The target is an Immunity protein 35 domain-containing protein from Actinomycetes, or possibly one domain of it: MIDAESAREIVRDALRHAEDGSGVRCVLVGETLDYGAWWVQGYQSEAFAVHGDAFQALAGNGPYVIPKNGDAVFTLSSAEPVDEQMARLAAAG

The starting nanobody, numbered sequentially like the target, is: QLQLVESGGGLVQAGGSMRLSCAASRNFNNYNVGWHRQAPGKQRELVAKIYRDRTAYADSVKGRFTISRDNTKNTVYLQMNSLKVEDTAVYYCAAVDLRRFKDYWGQGTQVTVSS

This is the structural model for those sequences.
């Protein structure tokens, strides 16, 4: 089972890979949330999260979901509350 | 709930011009607003963004596209000049709530540039 620290490292690796394509450096924001079978971890541009540059705030940057069983990570919609999306995911399976 | 509606898309010849509008259901002056586009088989990309009086553009559209805002109409515009076939895409407006992880998206408007 993937623990919280490993989940954060998985997201950091994904963000580093995405930076290669976008040129936008991103950092983790907020706590690594425990949703039972999944971790949920938010992220944002470094320019906004660390330096307060509101112009650089990302759109479409929904948080990562990391299945604790090691299945592939995916992202949620940024336009919906995390709790509602995770409740639907849990109900499906 | 902030609602966004894009309009102004359609068919245009290469070299032509077109203006897209993103109308908001209420005042969104404090939002970071951007135009994004997605061509068939490609990832969605940011085209232009505006926050207060600051603007930025993707390299592929610099000098041809202009983003602007009319606060009295709660509307953000994208003026597209010197259009190329590669500008063909669905164009989406997005507004970012800077205090949380929520953003708002329109349904998109199709722009087709014919050669």
């Amino acid at each position: 089972m993937i623990d919280a620290e490993s989940a954060r490292e998985i997201v950091r690796d994904a963000l580093r890979h995405a930076e290669d394509g976008s040129g936008v450096r991103c950092v983790l924001v907020g706590e690594t949330l425990d949703y039972g079978a999944w971790w949920v971890q938010g992220y944002q541009s470094e320019a906004f999260a660390v330096h307060g540059d509101a112009f650089q705030a990302l759109a479409g940057n929904g948080p990562y979901v990391i299945p604790k069983n090691g299945d592939a990570v995916f992202t949620l919609s940024s336009a919906e509350p995390v709790d509602e999306q995770m409740a639907r995911l849990a109900a499906a399976g | 709930q902030l609602q966004l509606v894009e309009s102004g898309g359609g068919l245009v010849q290469a070299g032509g011009s077109m203006r897209l509008s993103c109308a908001a259901s209420r005042n969104f002056n404090n939002y970071n607003v951007g135009w994004h586009r997605q061509a068939p088989g490609k990832q969605r990309e940011l085209v232009a963004k505006i926050y207060r009086d600051r603007t930025a553009y993707a390299d592929s559209v610099k000098g041809r596209f202009t983003i602007s805002r009319d606060n009295t109409k709660n509307t953000v515009y994208l003026q597209m000049n010197s259009l190329k076939v590669e500008d063909t895409a669905v164009y989406y407006c997005a507004a970012v709530d800077l205090r949380r992880f929520k953003d708002y998206w329109g349904q998109g408007t199709q722009v087709t540039v014919s050669s």

Everything said here about binding, structures and outcomes alike, comes from computational prediction rather than measurement.

We begin with three swaps in the nanobody, T55I and A56Y in CDR2 and D103N in CDR3, which together are predicted to be deleterious. In the parent, meaning the best design so far, Thr55 grazes the target's Phe55 and Ala56 rests against it, while Asp103 hydrogen-bonds to the target's Ser78 and Gly60 backbone. The variant cannot be placed reliably on the target, and we cannot tell which swap is responsible.

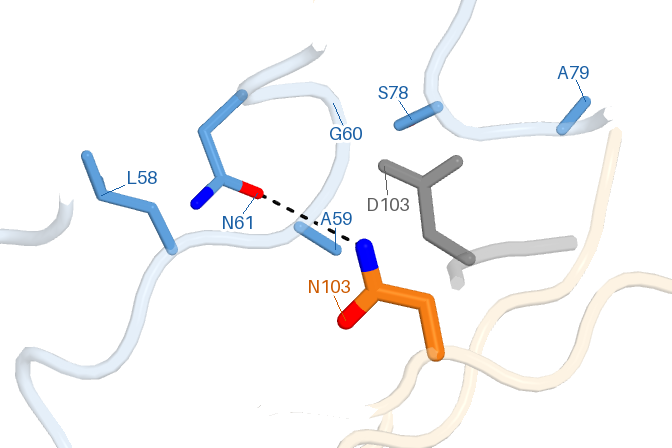
The D103N swap, with the old side chain in gray, the new one in orange, and target residues including Gly60 and Ser78 in blue. Dashes in these pictures mark polar contacts in a single prediction; a bond that most other predictions lack is treated as absent in the text.

Next come Y51W, A56S and D103Y, a combination predicted to be strongly deleterious. The parent's Tyr51, in CDR2, lies against the target's Ala54 and Phe55. The variant enlarges that ring, adds a hydroxyl at position 56 and replaces the hydrogen-bonding Asp103 with an aromatic residue. No dependable binding arrangement emerges, and again no single swap can take the blame.

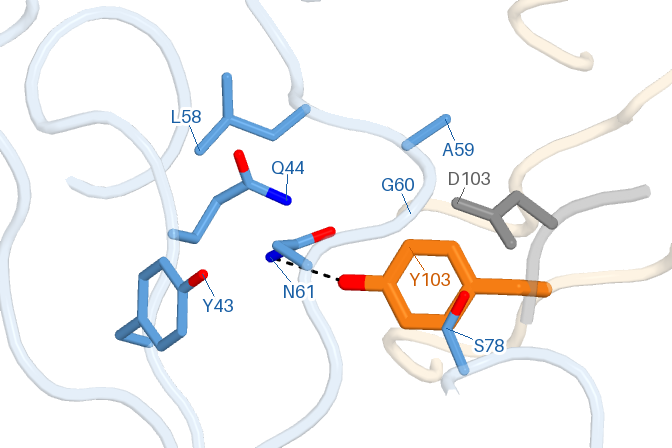
The D103Y swap, with target residues including Ala59, Gly60 and Ser78.

R54W, alone in CDR2, is predicted to be strongly deleterious. The parent's Arg54 forms a salt bridge with the target's Asp53 and leans on its Phe55. With tryptophan, the complex becomes uncertain, plausibly because the charge pairing is gone and a rigid ring fits poorly where a flexible chain lay.

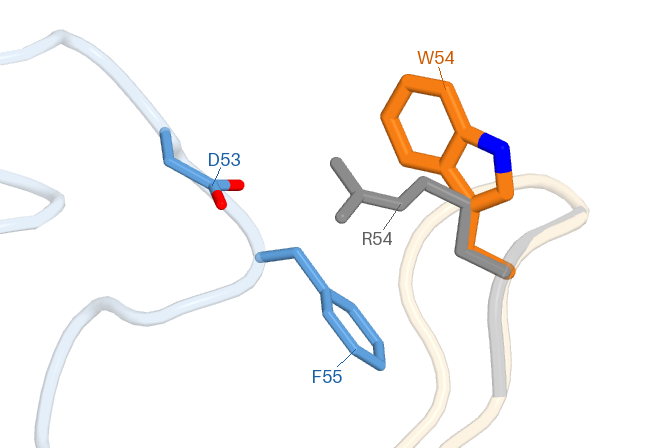
The R54W variant laid onto the parent's pose, with the target's Asp53 and Phe55.

For D103R, the prediction is strongly deleterious too. A short, negative side chain that hydrogen-bonds to the target's Gly60 and Ser78 becomes a long, positive one, and the nanobody has no convincing placement. This part of the target probably suits a compact hydrogen-bond acceptor.

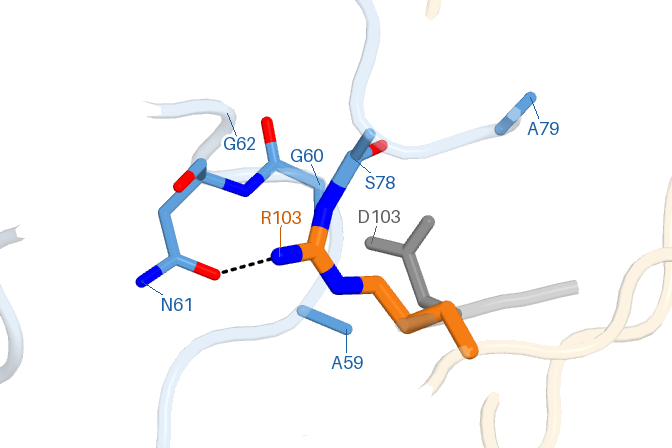
The D103R swap beside target residues including Gly60, Asn61 and Ser78.

Staying in CDR3, we try F101I, which is predicted to be neutral. The parent's Phe101 sits against the target's Val29, whereas isoleucine only brushes the target's Gln44. Meanwhile, the nanobody's Asp103 gains packing against the target's Ser78. These shifts may offset one another, and we keep the parent.

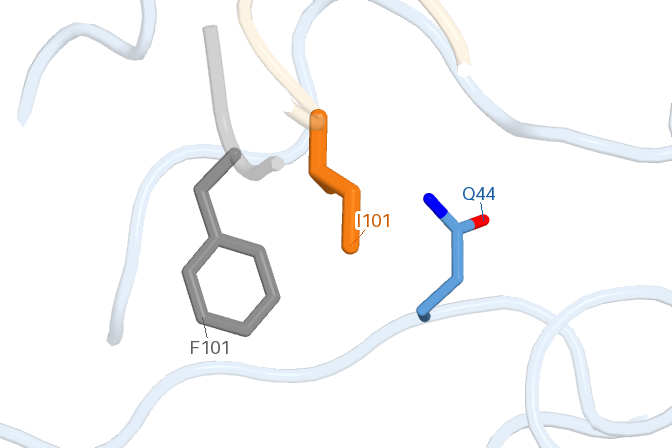
The F101I swap near the target's Gln44, with the parent laid onto the new pose.

A94G, at the base of CDR3, is predicted to be deleterious. The parent's Ala94 makes only glancing contact with the target's Ala59, yet without its methyl group the binding arrangement is no longer clear. So faint a contact hardly explains this, though glycine may also loosen the backbone that supports the loop.

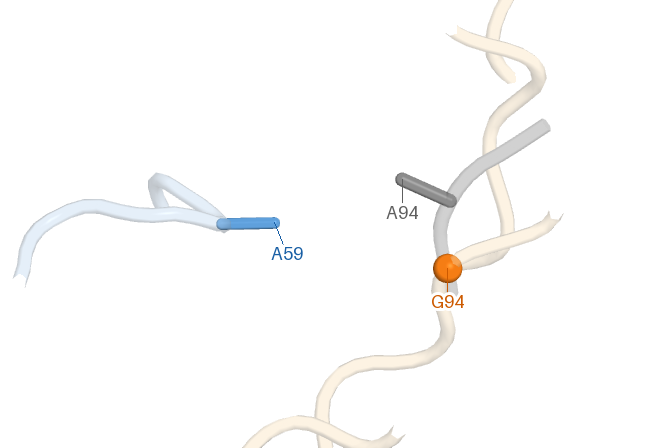
The A94G swap and the target's Ala59.

Turning to CDR1, N32L is predicted to be beneficial. The parent's Asn32 hydrogen-bonds to the target backbone at Ala54 and Phe55. Leucine cannot do that, and instead nestles against the target's Phe55 and Ala57. The nanobody's Lys49 also loses its hydrogen bond to the target's Gln56. Burying nonpolar surface here appears to outweigh those polar losses, and this variant becomes the parent.

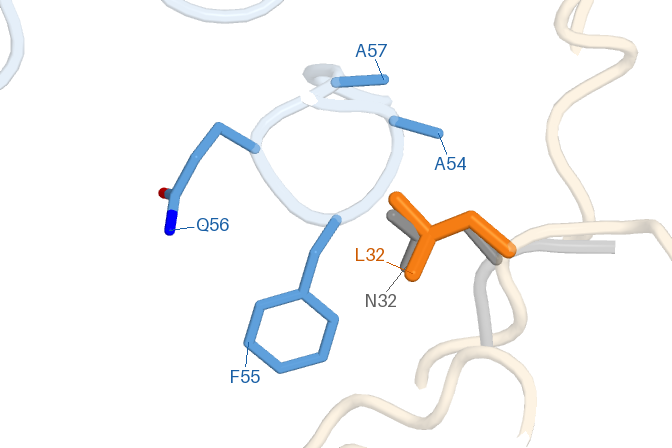
The N32L swap with the target's Ala54, Phe55, Gln56 and Ala57.

On that background, F101M is predicted to be beneficial. In the current parent, Phe101 lies against the target's Phe48, and methionine keeps the same partner. Its flexible, sulfur-containing chain may adapt better to the aromatic ring, although the contacts alone do not explain the gain. We carry Met101 forward.

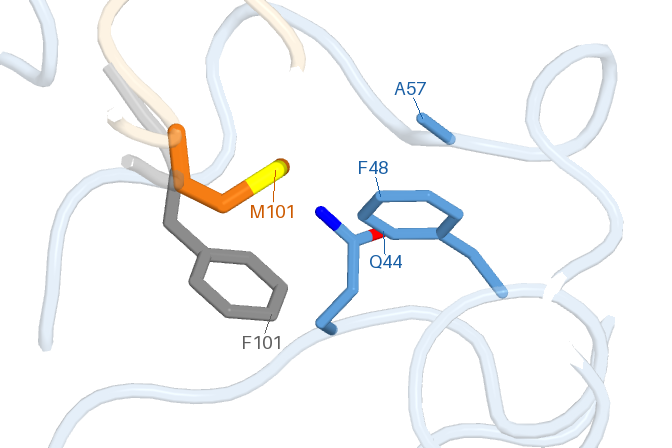
The F101M swap with the target's Gln44, Phe48 and Ala57.

Back in CDR2, the prediction for T55V is neutral. Threonine and valine have much the same shape, and each just skims the target's Phe55. The hydroxyl seems to matter little at this edge of the interface, so the parent keeps its threonine.

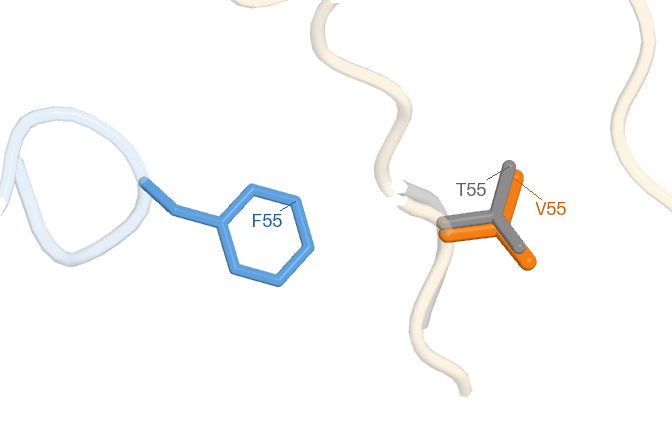
The T55V swap beside the target's Phe55.

Now we pair Y51R in CDR2 with L98P in CDR3, and the variant is predicted to be beneficial. Where the parent's Tyr51 touches the target's Ala54 and Phe55, arginine retains only Ala54. Proline, like the leucine before it, meets the target's Phe48 and Ala54, and the nanobody's Asp103 gains contact with the target's Ala59. Proline might stiffen the loop in a useful shape, or arginine might suit the neighborhood of the target's acidic Asp53. We cannot separate the two, and both enter the parent.

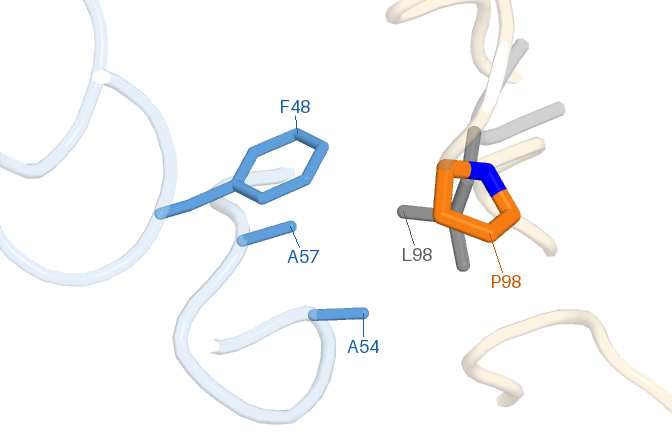
The L98P swap with the target's Phe48, Ala54 and Ala57.

R54A is predicted to be deleterious. The new alanine still touches the target's Phe55, but the salt bridge to the target's Asp53 disappears. Since both a small and a large uncharged replacement fare worse than arginine, the charge pairing is probably what this position contributes.

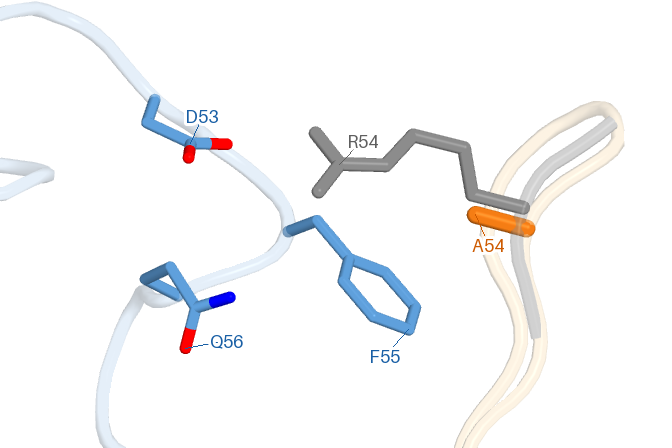
The R54A swap with the target's Asp53, Phe55 and Gln56.

What about A56S by itself? It is predicted to be neutral. Serine rests against the target's Phe55 just as alanine does, suggesting that there is room for a hydroxyl but no particular use for one. The parent is unchanged.

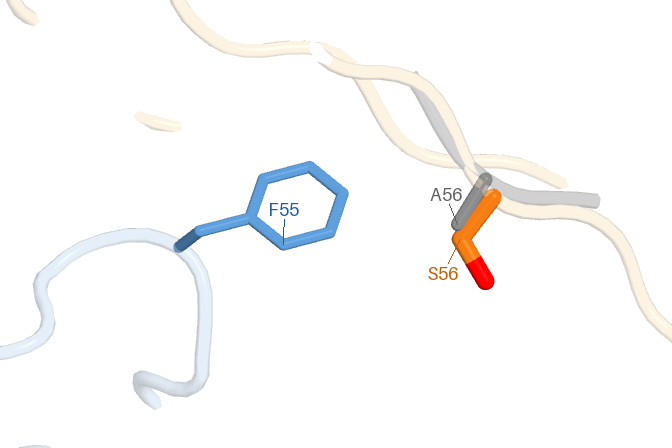
The A56S swap and the target's Phe55.

In CDR3, R99K comes out as neutral in the prediction. Neither arginine nor lysine makes lasting contact with the target, and the positive charge is preserved, so the interface presumably has little to respond to. We stay with the parent.

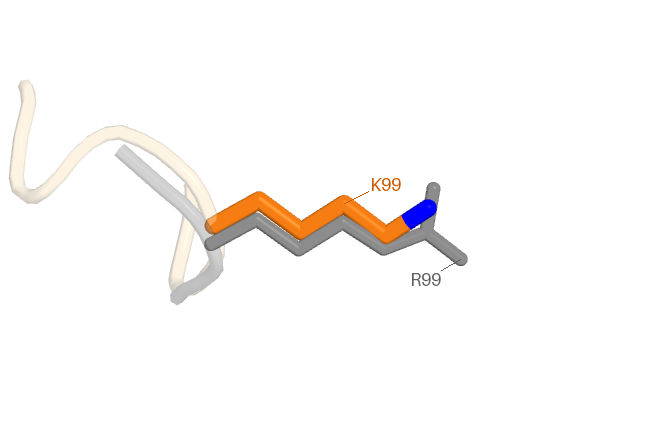
The R99K swap, with no target residue close enough to be drawn.

N29I, in CDR1, is likewise predicted to be neutral. This is a polar-to-nonpolar change much like N32L, but here neither side chain engages the target consistently. Added hydrophobicity seems to help only where it has a surface to meet, and the swap is set aside.

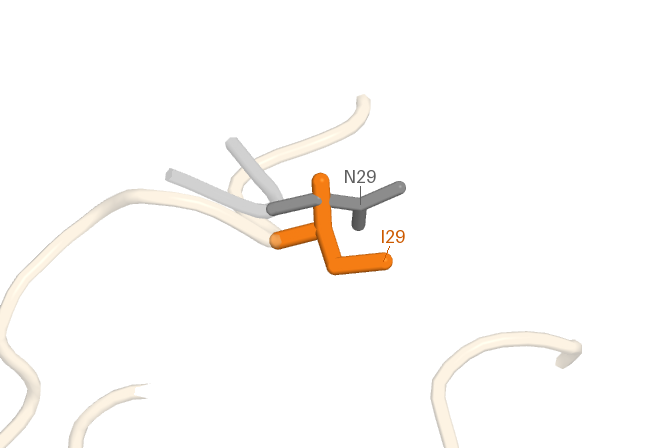
The N29I swap, too far from the target for any of its residues to be drawn.

Combining A56S, A94I and R99K is predicted to be beneficial. The nanobody's Ser56 keeps the contact with the target's Phe55, and its Lys99 still has no steady partner. Its Ile94, however, presses against the target's Ala59, which alanine scarcely reached.

The surrounding contacts shift as well. In the nanobody framework, Arg44 now lies against the target's Gly60 and hydrogen-bonds to its backbone, and Trp105 gains a hydrogen bond to the target's Ser78. The nanobody's Asp103 and Trp105 give up their packing against the target's Ala59, and its Lys49 loses the bond to the target's Gln56, which had reappeared in the parent. Because A56S and R99K are each neutral on this same parent, A94I is the likely source of the gain, though it is never tested alone. All three swaps go forward.

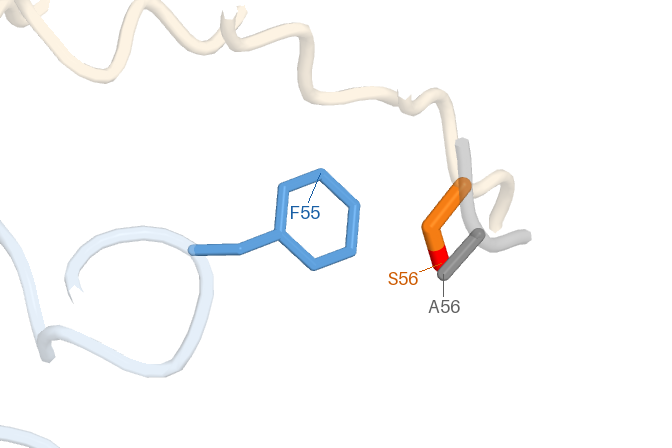
The A56S swap in this combination, beside the target's Phe55.

Reversing one of them with S56A is predicted to be neutral. Either side chain sits against the target's Phe55, which supports the view that serine is a passenger in the preceding gain. The parent keeps Ser56.

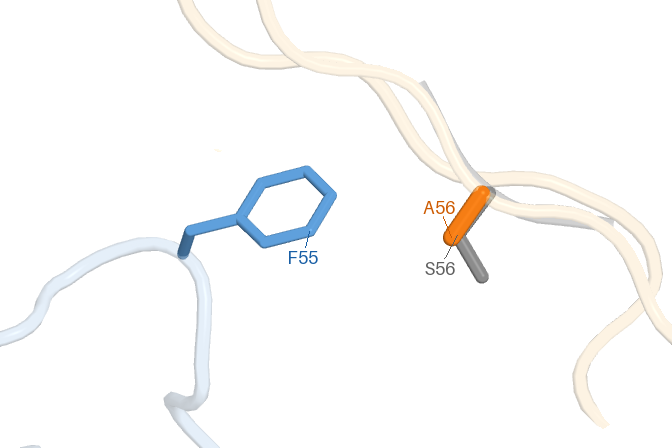
The S56A swap and the target's Phe55.

The best design overall therefore carries N32L, Y51R, A56S, A94I, L98P, R99K and F101M. It is predicted to be far better than the starting nanobody, and its interface is modelled with confidence.

Its sequence is: QLQLVESGGGLVQAGGSMRLSCAASRNFNNYLVGWHRQAPGKQRELVAKIRRDRTSYADSVKGRFTISRDNTKNTVYLQMNSLKVEDTAVYYCIAVDPKRMKDYWGQGTQVTVSS

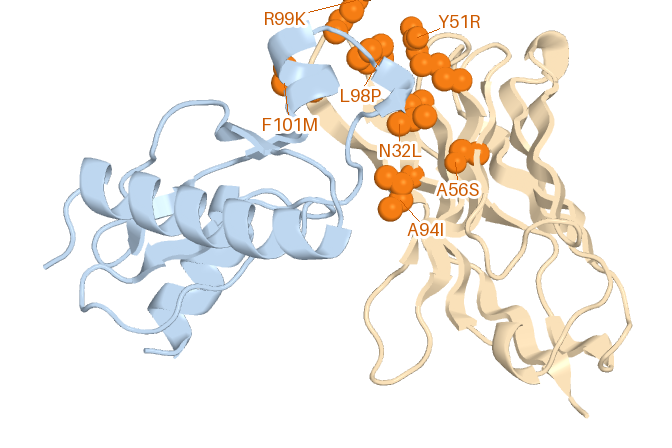
The whole final complex, with the target in pale blue, the nanobody in pale orange and the side chains that differ from the start as orange spheres.

So what does this target want from a binder? The predictions favor nonpolar contact with the patch formed by its Phe48, Ala54, Phe55 and Ala57. On the nanobody, that means leucine at position 32, against the target's Phe55 and Ala57, and methionine at 101, against its Phe48 and Ala49. The nanobody's Arg51 and Pro98 are favored as a pair, and either alanine or serine serves at 56. At the target's Ala59, the favored design offers branched hydrophobic side chains, Ile94 and the unchanged Val96.

Around this packing, the predictions favor keeping specific polar partners: a positive arginine at 54 for the target's Asp53, and a short, acidic aspartate at 103 for its Ser78 and Gly60 backbone. The nanobody's Arg44, Lys49 and Trp105 add hydrogen bonds in the model, although no swap tests them. The changes to avoid, on these predictions, are removing the charge at 54, reversing it at 103 and trimming 94 to glycine. Asparagine and tyrosine at 103 are also suspect, though they appear only in combinations. Positions 29, 55 and 99 make little or no contact with the target, and the single swaps tried there bring no predicted gain.